The target is a thioesterase II family protein from Eubacteriales, possibly a single domain of it, and the binder is an 81-residue helical miniprotein.

Target sequence: MSPIKLICLPYAGGSVSMYRDWSRKTGEPIEVELIELAGRGVRYKEPAYKTFNEMIDDIFNKCKLVIGDSDFSFFGYSMGSILAFELSRQFKIRLCKEPNHLFVAASNAPQISYEMSQKQFGNLSIAELDERIIKMGGIPDEIKSNQAYFELCMSLIRHDLDIACNYHYSNIPYQLNCEVTVLCGKDDPQVDMKRITEWDNTTLEKCSYYFFEGDHFFIREFDDEIIKVVNHQLKANTN

Starting binder: GMTKEEKLKLVQFLSVNAVLQLSPENQTKSMKVAIKYFNGDADVLDSEELLKQARKELSKYMLKEDVDILFDNIYDVIDEQ

Folding the sequences together gives this model.
């Protein structure tokens, strides 16, 4: 069996460490590749990105080296979903390569992403933004009750959200030629469940939907179930 | 170069970044450990004994690879000129 590279992309404020054990849990022929963003993990000394395009260019160049001539797929979560979609587009345009599959989690479709981001985070004071971020969930009480750690946590999240919220879907339509799998928490306030099926319009192929109990951070409780979906979709197509 | 206090703040940042992706229970437990060791006196960065204790406690709640990355980064910060 030829290996399939799976590039996993984190949410705002996150790190590839959220996927650290996925290599053990996915198994052959899937090879999980963790490519860290600037400003965190092993790249903590690097300056943070100033724009979405800077982030995409950095990760594209690293993905290109890691993927080489291999079959590949992307898994993105929240911010990482939009990054994964755009990386798929960049690979097609610049290298004439397409992923085998695109997995996206906790995210609206890219064509409505800017509208939804502005509704959630546009024109907010820092205090209002912090309240909205806290409402998303995923921040433990120990951080919220410790002012120094709270400021560090919120600074990281705000910065990544600013980058992600300024993503603009191209006016020139792009549709993938691979299947797309969409994973969502049923109680995720960041996702418009009435419009989640707009992901159908991002691909010429099948779009599959999986819904989990929980909020925007459902991965923290359901990573084993998410990995079962990934295995099902990638291994079912390896005849 | 960085003062010891600036180094501690960077260690706090690295700790938050490492902990935030964990399951809710492990986030809570790991964050309590990080606060125990890194929320106070920057002199903790001079104590190999305290750093080894922090590593041991965090290893209960974090994957080995993530603990290794975190402490490699912490020692890199400590050694920063």
């Amino acid at each position: 069996m030829s290996p399939i590279k799976l590039i996993c992309l984190p949410y705002a404020g996150g790190s590839v460490s959220m996927y650290r054990d996925w290599s053990r849990k996915t198994g052959e022929p899937i090879e999980v590749e963790l490519i860290e963003l600037a400003g965190r993990g092993v790249r903590y000394k690097e300056p943070a990105y100033k724009t979405f395009n800077e982030m995409i260019d950095d990760i594209f160049n690293k993905c290109k080296l890691v993927i080489g001539d291999s079959d590949f797929s992307f898994f993105g979560y929240s911010m990482g979903s939009i990054l994964a979609f755009e990386l798929s587009r960049q690979f097609k345009i610049r290298l004439c390569k397409e992923p085998n599959h695109l997995f996206v989690a906790a995210s609206n479709a890219p064509q409505i992403s800017y509208e939804m981001s502005q509704k959630q985070f546009g024109n907010l004071s820092i205090a209002e933004l912090d309240e909205r971020i806290i409402k998303m969930g995923g921040i433990p009480d120990e951080i919220k009750s410790n002012q120094a750690y709270f400021e560090l946590c919120m600074s990281l999240i705000r910065h990544d959200l600013d980058i992600a919220c300024n993503y603009h879907y191209s006016n020139i339509p792009y549709q993938l030629n691979c299947e797309v799998t969409v994973l969502c928490g049923k109680d995720d306030p960041q996702v418009d469940m009435k419009r989640i099926t707009e992901w159908d319009n991002t691909t010429l192929e099948k779009c599959s939907y999986y819904f989990f109990e929980g909020d925007h951070f459902f991965i923290r409780e359901f990573d084993d179930e998410i990995i079962k979906v990934v295995n099902h979709q990638l291994k079912a197509n390896t005849n | 170069g960085m003062t010891k206090e600036e180094k501690l703040k960077l260690v706090q940042f690295l700790s938050v970044n490492a902990v935030l992706q964990l399951s809710p229970e492990n986030q809570t437990k790991s964050m309590k450990v990080a606060i125990k060791y890194f929320n106070g006196d920057a002199d903790v960065l001079d104590s190999e004994e305290l750093l080894k204790q922090a590593r041991k406690e965090l290893s209960k709640y974090m994957l080995k690879e993530d603990v290794d990355i975190l402490f490699d980064n912490i020692y890199d910060v400590i050694d920063e000129q």

The target's site combines a largely nonpolar patch (Ile143, Tyr149, Leu152, Cys153, Leu156), loops around Gly13 and Gly41, and charged residues including Arg20, Lys45, Glu142 and Arg220. All structures and effects on binding are computed from predicted interfaces, not measured. Each step modifies the template, the best design so far.

## Step 1: N73R

The binder's Asn73, in helix 5, hydrogen-bonds to the backbone of target Gly41 and rests against target Tyr44. With N73R, affinity is expected to decrease, so the template stands. Arg73 touches only target Val42, and binder Asp76 loses its links to target Tyr44 and Lys45. Arginine is probably too long to reproduce the backbone bond.

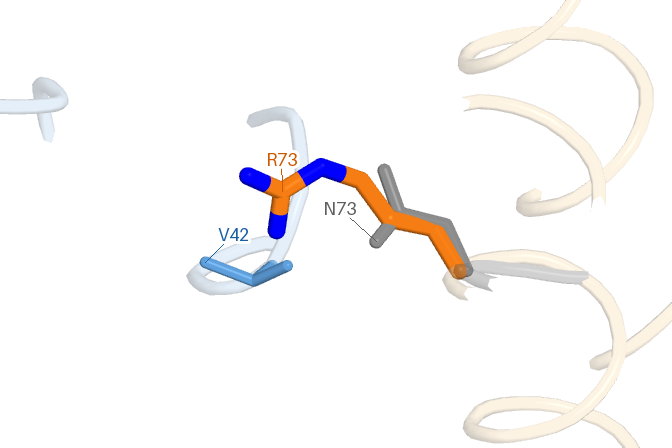
N73R beside target Val42, with the old binder laid onto the new pose, the old side chain gray, the new one orange and the target blue. Each close-up shows one of several predicted models, with close polar atoms joined by dashes; the text counts only contacts that most of the models share.

## Step 2: N17Y

In binder helix 1, Asn17 lies against target Arg40 and hydrogen-bonds to the target's Gly41 backbone. N17Y modifies this position, and predicted affinity falls sharply; it is discarded. The complex can no longer be modelled reliably, perhaps because an aromatic ring cannot fit where the small amide meets the loop.

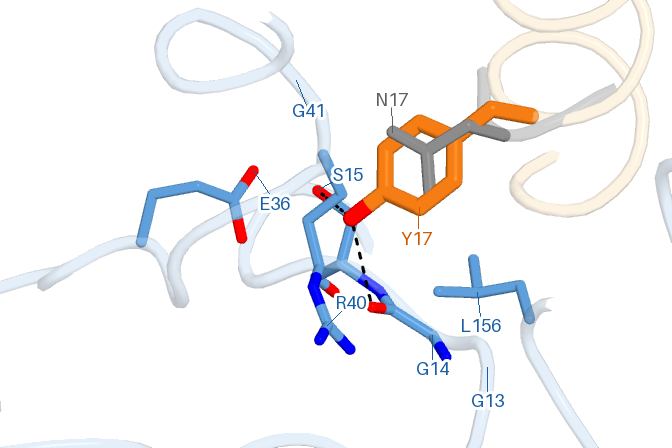
N17Y with target Gly13, Arg40, Gly41 and Leu156.

## Step 3: L10F and N73H

Binder Leu10 (helix 1) and Asn73 both contact target Tyr44. The predicted effect of L10F with N73H is weaker binding, and neither is kept. Phe10 only grazes Tyr44, while His73 meets target Val42 and Tyr44 without bonding to Gly41. Like arginine, histidine forfeits that bond, although either replacement could be responsible here.

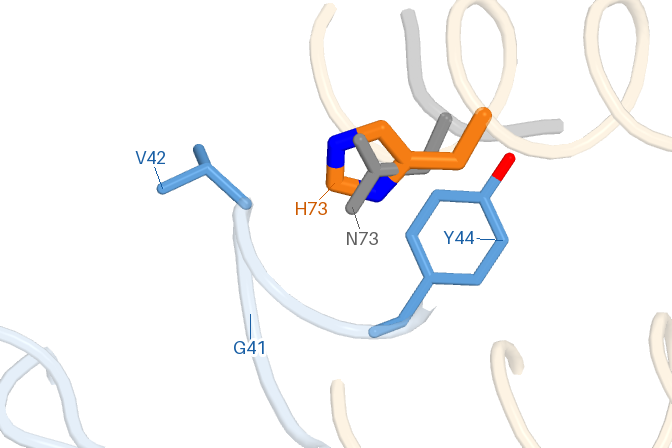
N73H with target Gly41, Val42 and Tyr44.

## Step 4: Q21K

Binder Gln21, in helix 1, nestles against target Gly14, Ser15 and Met18. Calculations indicate that Q21K strongly disfavors complex formation, and it is dropped. No dependable binding geometry emerges. Lysine may suffer from bringing positive charge near target Arg20 and Arg220, and unlike glutamine its side chain cannot accept hydrogen bonds.

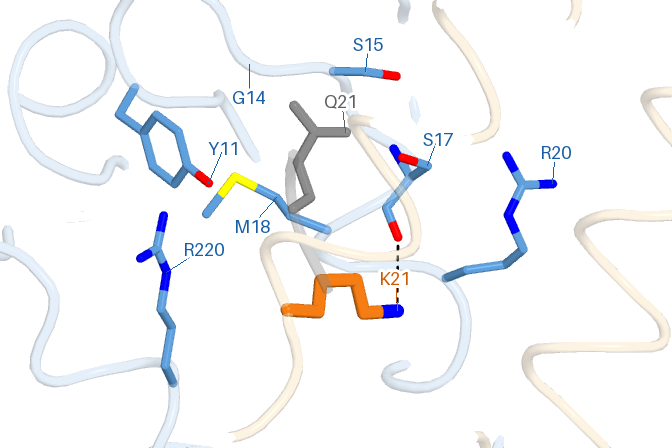
Q21K with target Gly14, Ser15, Met18, Arg20 and Arg220.

## Step 5: Q27D

Gln27, in binder helix 2, leans on target Pro140. Given Q27D, affinity is expected to stay about the same, leaving the template unchanged. Asp27 exchanges the proline contact for a salt bridge with target Arg220. The cost of stripping water from both charges may offset their attraction.

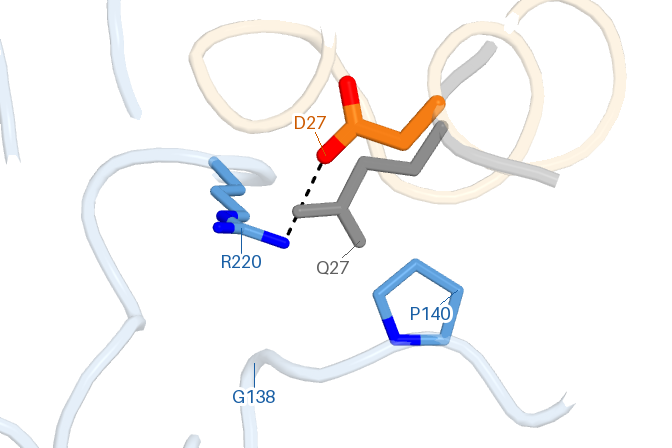
Q27D with target Pro140 and Arg220.

## Step 6: E25K

Binder Glu25, in helix 2, has no persistent contact with the target. E25K reverses its charge, and predicted affinity rises, making this the new template. Lys25 also stays clear of the target, so contacts do not explain the gain.

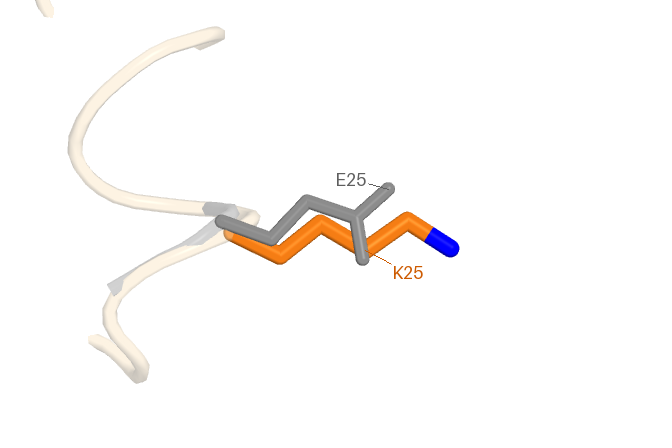
E25K, with no target residue near enough to be drawn.

## Step 7: N39Y and D66Y

The binder's loop residue Asn39 hydrogen-bonds to target Asn146 and touches Tyr149, while Asp66, in binder helix 5, forms a salt bridge with target Arg20. The expected effect of N39Y with D66Y is much weaker binding, and the pair is rejected. The binder's placement becomes uncertain. Both replacements put bulky rings in place of short polar groups, and their effects cannot be separated here.

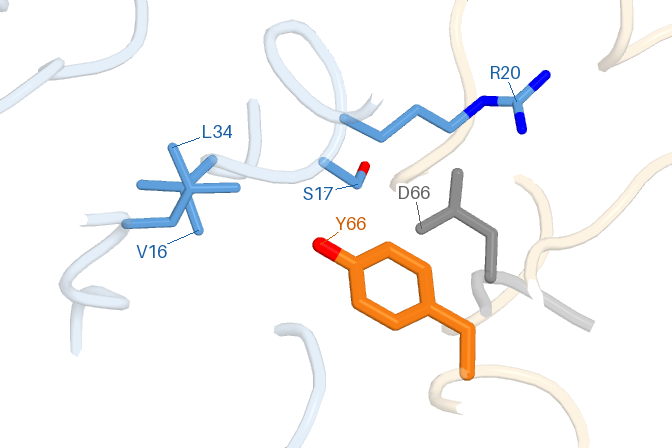
D66Y with target Val16, Ser17, Arg20 and Leu34.

## Step 8: A18Q and T28K

Binder Ala18 (helix 1) makes no steady target contact, and Thr28 (helix 2) sits against target Glu142. Calculations indicate that A18Q with T28K favors complex formation, and both enter the template. Gln18 reaches target Ser17 with a hydrogen bond, while Lys28 keeps the Glu142 contact, though without a salt bridge. Binder Asn17 switches its backbone partner from target Gly41 to Gly13. The added bond and the complementary charge could each contribute.

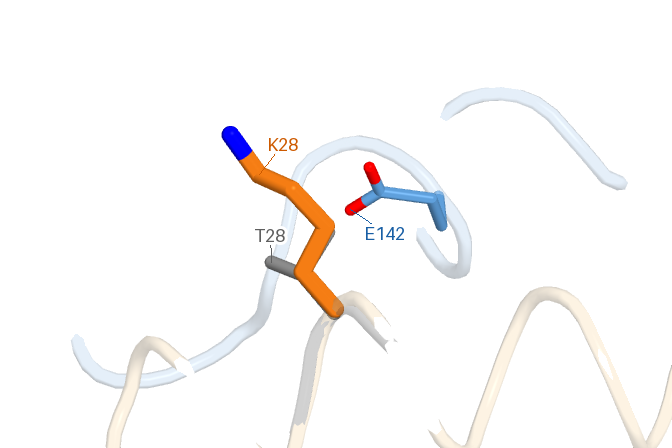
T28K with target Glu142.

## Step 9: V16I and D66E

Binder Val16, in helix 1, is seated among target Ile143, Tyr149, Leu152 and Cys153. Binder Asp66 now bonds to target Ser17 as well as Arg20. With V16I and D66E, affinity is predicted to decrease greatly, so the template stays. Ile16 loses target Ile143, and Glu66 keeps the salt bridge but loses target Ser17. Binder Asn17 and Gln18 also shed their hydrogen bonds, suggesting that one extra carbon at either replaced position, or at both, disturbs a close fit.

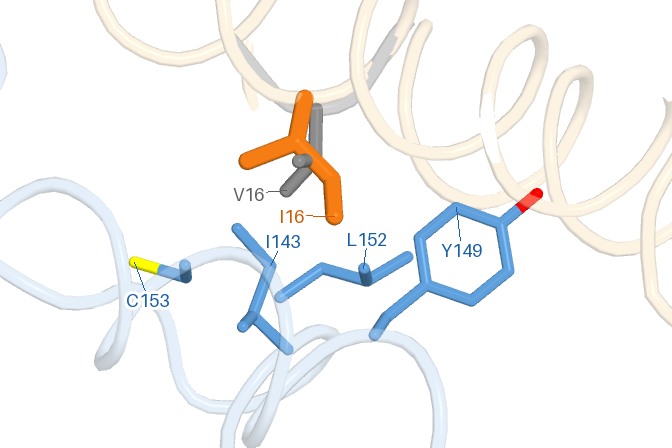
V16I with target Ile143, Tyr149, Leu152 and Cys153.

## Step 10: K9F and Q12Y

In binder helix 1, Lys9 touches target Leu152 and Gln12 touches target Tyr149. K9F and Q12Y make both aromatic, and modelled affinity falls steeply; neither is retained. Phe9 reaches target Ile143 and Tyr149, but Tyr12 finds no lasting partner. Binder Leu10, Phe13 and Val16 lose established contacts, so the rings seem to shift the helix out of position.

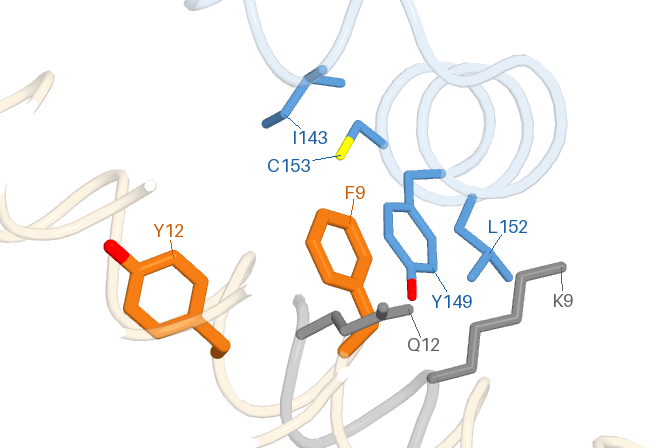
K9F and Q12Y with target Ile143, Tyr149, Leu152 and Cys153, the old binder laid onto the new pose.

## Step 11: S15L and S23T

Binder Ser15 (helix 1) has no stable target contact, and Ser23, in the following loop, only brushes target Arg220. The predicted effect of S15L with S23T is stronger binding, and both are carried forward. Leu15 skims target Tyr149, Thr23 remains marginal, and the backbone of binder Phe38 gains a hydrogen bond to Tyr149. Leucine, which favors helices, may steady this region, but neither replacement is tested alone.

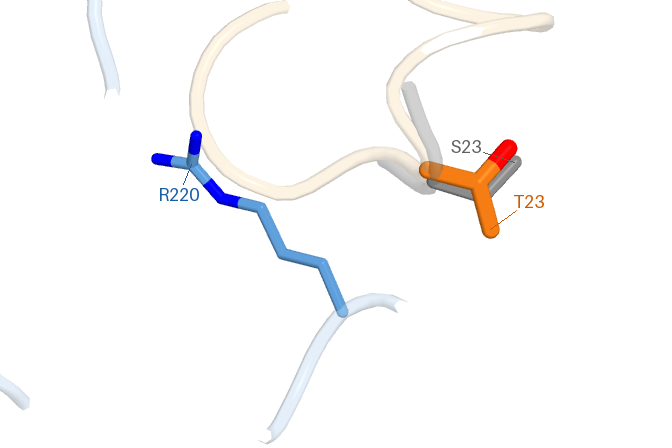
S23T with target Arg220.

## Step 12: N17A and Q27F

Binder Asn17 bonds to the backbone of target Gly13, and Gln27 still meets target Pro140. Calculations indicate that N17A with Q27F strongly disfavors complex formation, and both are set aside. Phe27 adds contact with target Ile143, whereas Ala17 merely brushes target Leu156. The Gly13 bonds from binder positions 17 and 21 disappear. Losing this polar anchoring plausibly outweighs the new packing, though Phe27 may share the blame.

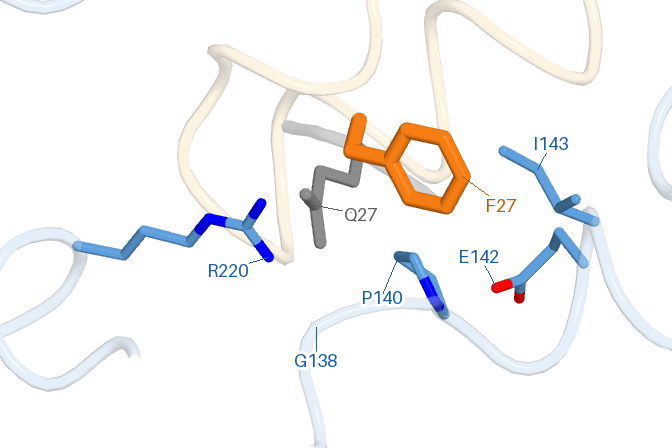
Q27F with target Pro140, Ile143 and Arg220.

## Step 13: A34Y and D66A

Binder Ala34, in helix 2, contacts target Tyr149 and hydrogen-bonds to it through the backbone, while Asp66 holds target Ser17 and Arg20. With A34Y and D66A, affinity is expected to decrease substantially, and the template is retained. Tyr34 hardly reaches Tyr149, and Ala66 disengages from the target. Each replacement removes polar interactions, so either could account for the loss.

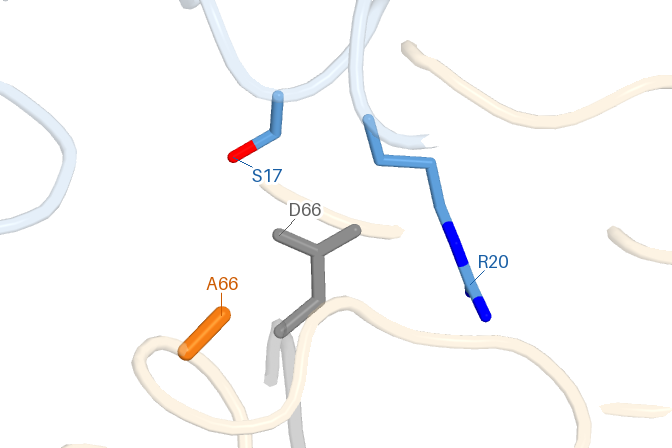
D66A with target Ser17 and Arg20.

## Step 14: D66Y

D66Y alone now replaces the binder aspartate that engages target Ser17 and Arg20. Predicted affinity falls sharply, and the replacement is not adopted. Tyr66 lies against both residues but forms neither the hydrogen bond nor the salt bridge, and binder Asn17 and Gln18 lose their bonds too. A short carboxylate appears to support this network, consistent with every other variant here.

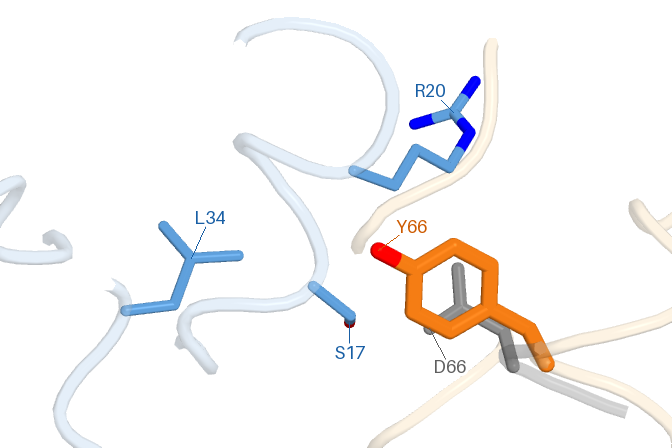
D66Y with target Ser17, Arg20 and Leu34.

## Step 15: F13L and A34L

Binder Phe13, in helix 1, rests on target Leu156, and Ala34 adjoins target Tyr149. The computed effect of F13L with A34L is that binding gets neither stronger nor weaker, so the template stands. Leu13 contacts target Leu152 and Leu156, while Leu34 touches Tyr149 without the backbone bond. Leucine seems to preserve enough nonpolar packing, although opposing effects could be cancelling.

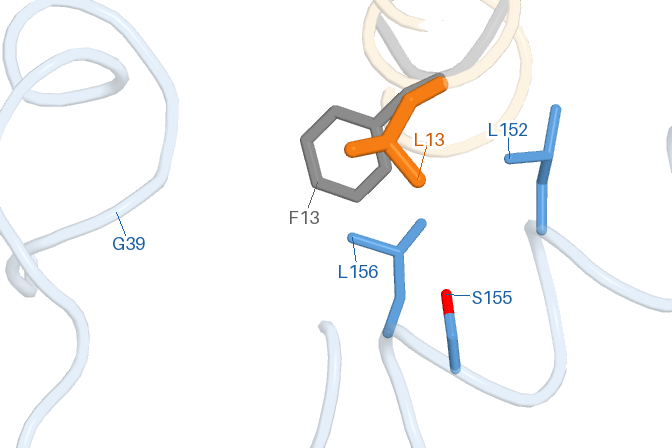
F13L with target Leu152, Ser155 and Leu156.

## The resulting design

The best design comes from step 11 and carries S15L, A18Q, S23T, E25K and T28K. Its interface is confidently modelled, and it is predicted to bind far better than the starting binder.

Final binder: GMTKEEKLKLVQFLLVNQVLQLTPKNQKKSMKVAIKYFNGDADVLDSEELLKQARKELSKYMLKEDVDILFDNIYDVIDEQ

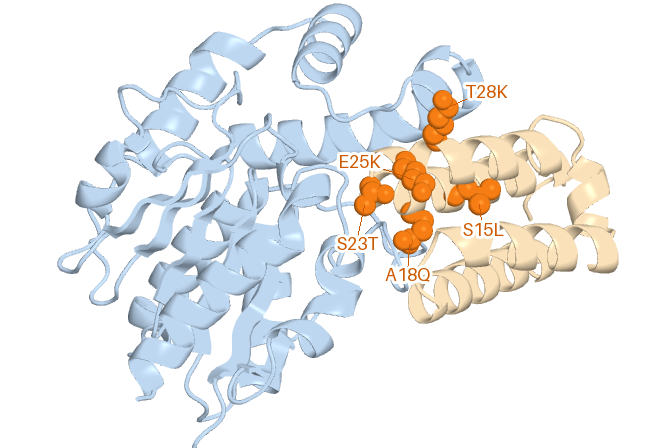
The final complex, with the target pale blue, the binder pale orange and side chains that differ from the start as orange spheres.

The predictions favor a nonpolar center held by precisely sized polar residues. Binder Val16, Leu20 and Met31 cover the target patch around Ile143, Tyr149 and Cys153, with phenylalanine or leucine at binder position 13 against target Leu156. The binder needs neutral amides at 17 and 21 for the target's Gly13 loop, asparagine at 73 for the target's Gly41 backbone, and aspartate at 66 for target Ser17 and Arg20. Binder Asp76 and Glu80 complement target Lys45.

The predicted gains come from positions with little or peripheral contact, including a glutamine at binder position 18 that reaches target Ser17 and lysines at 25 and 28. The predictions argue against lengthening or removing the polar anchors, placing positive charge at binder position 21 or 73, and adding aromatic bulk at the interface, although most of those rings are tested only in pairs of replacements.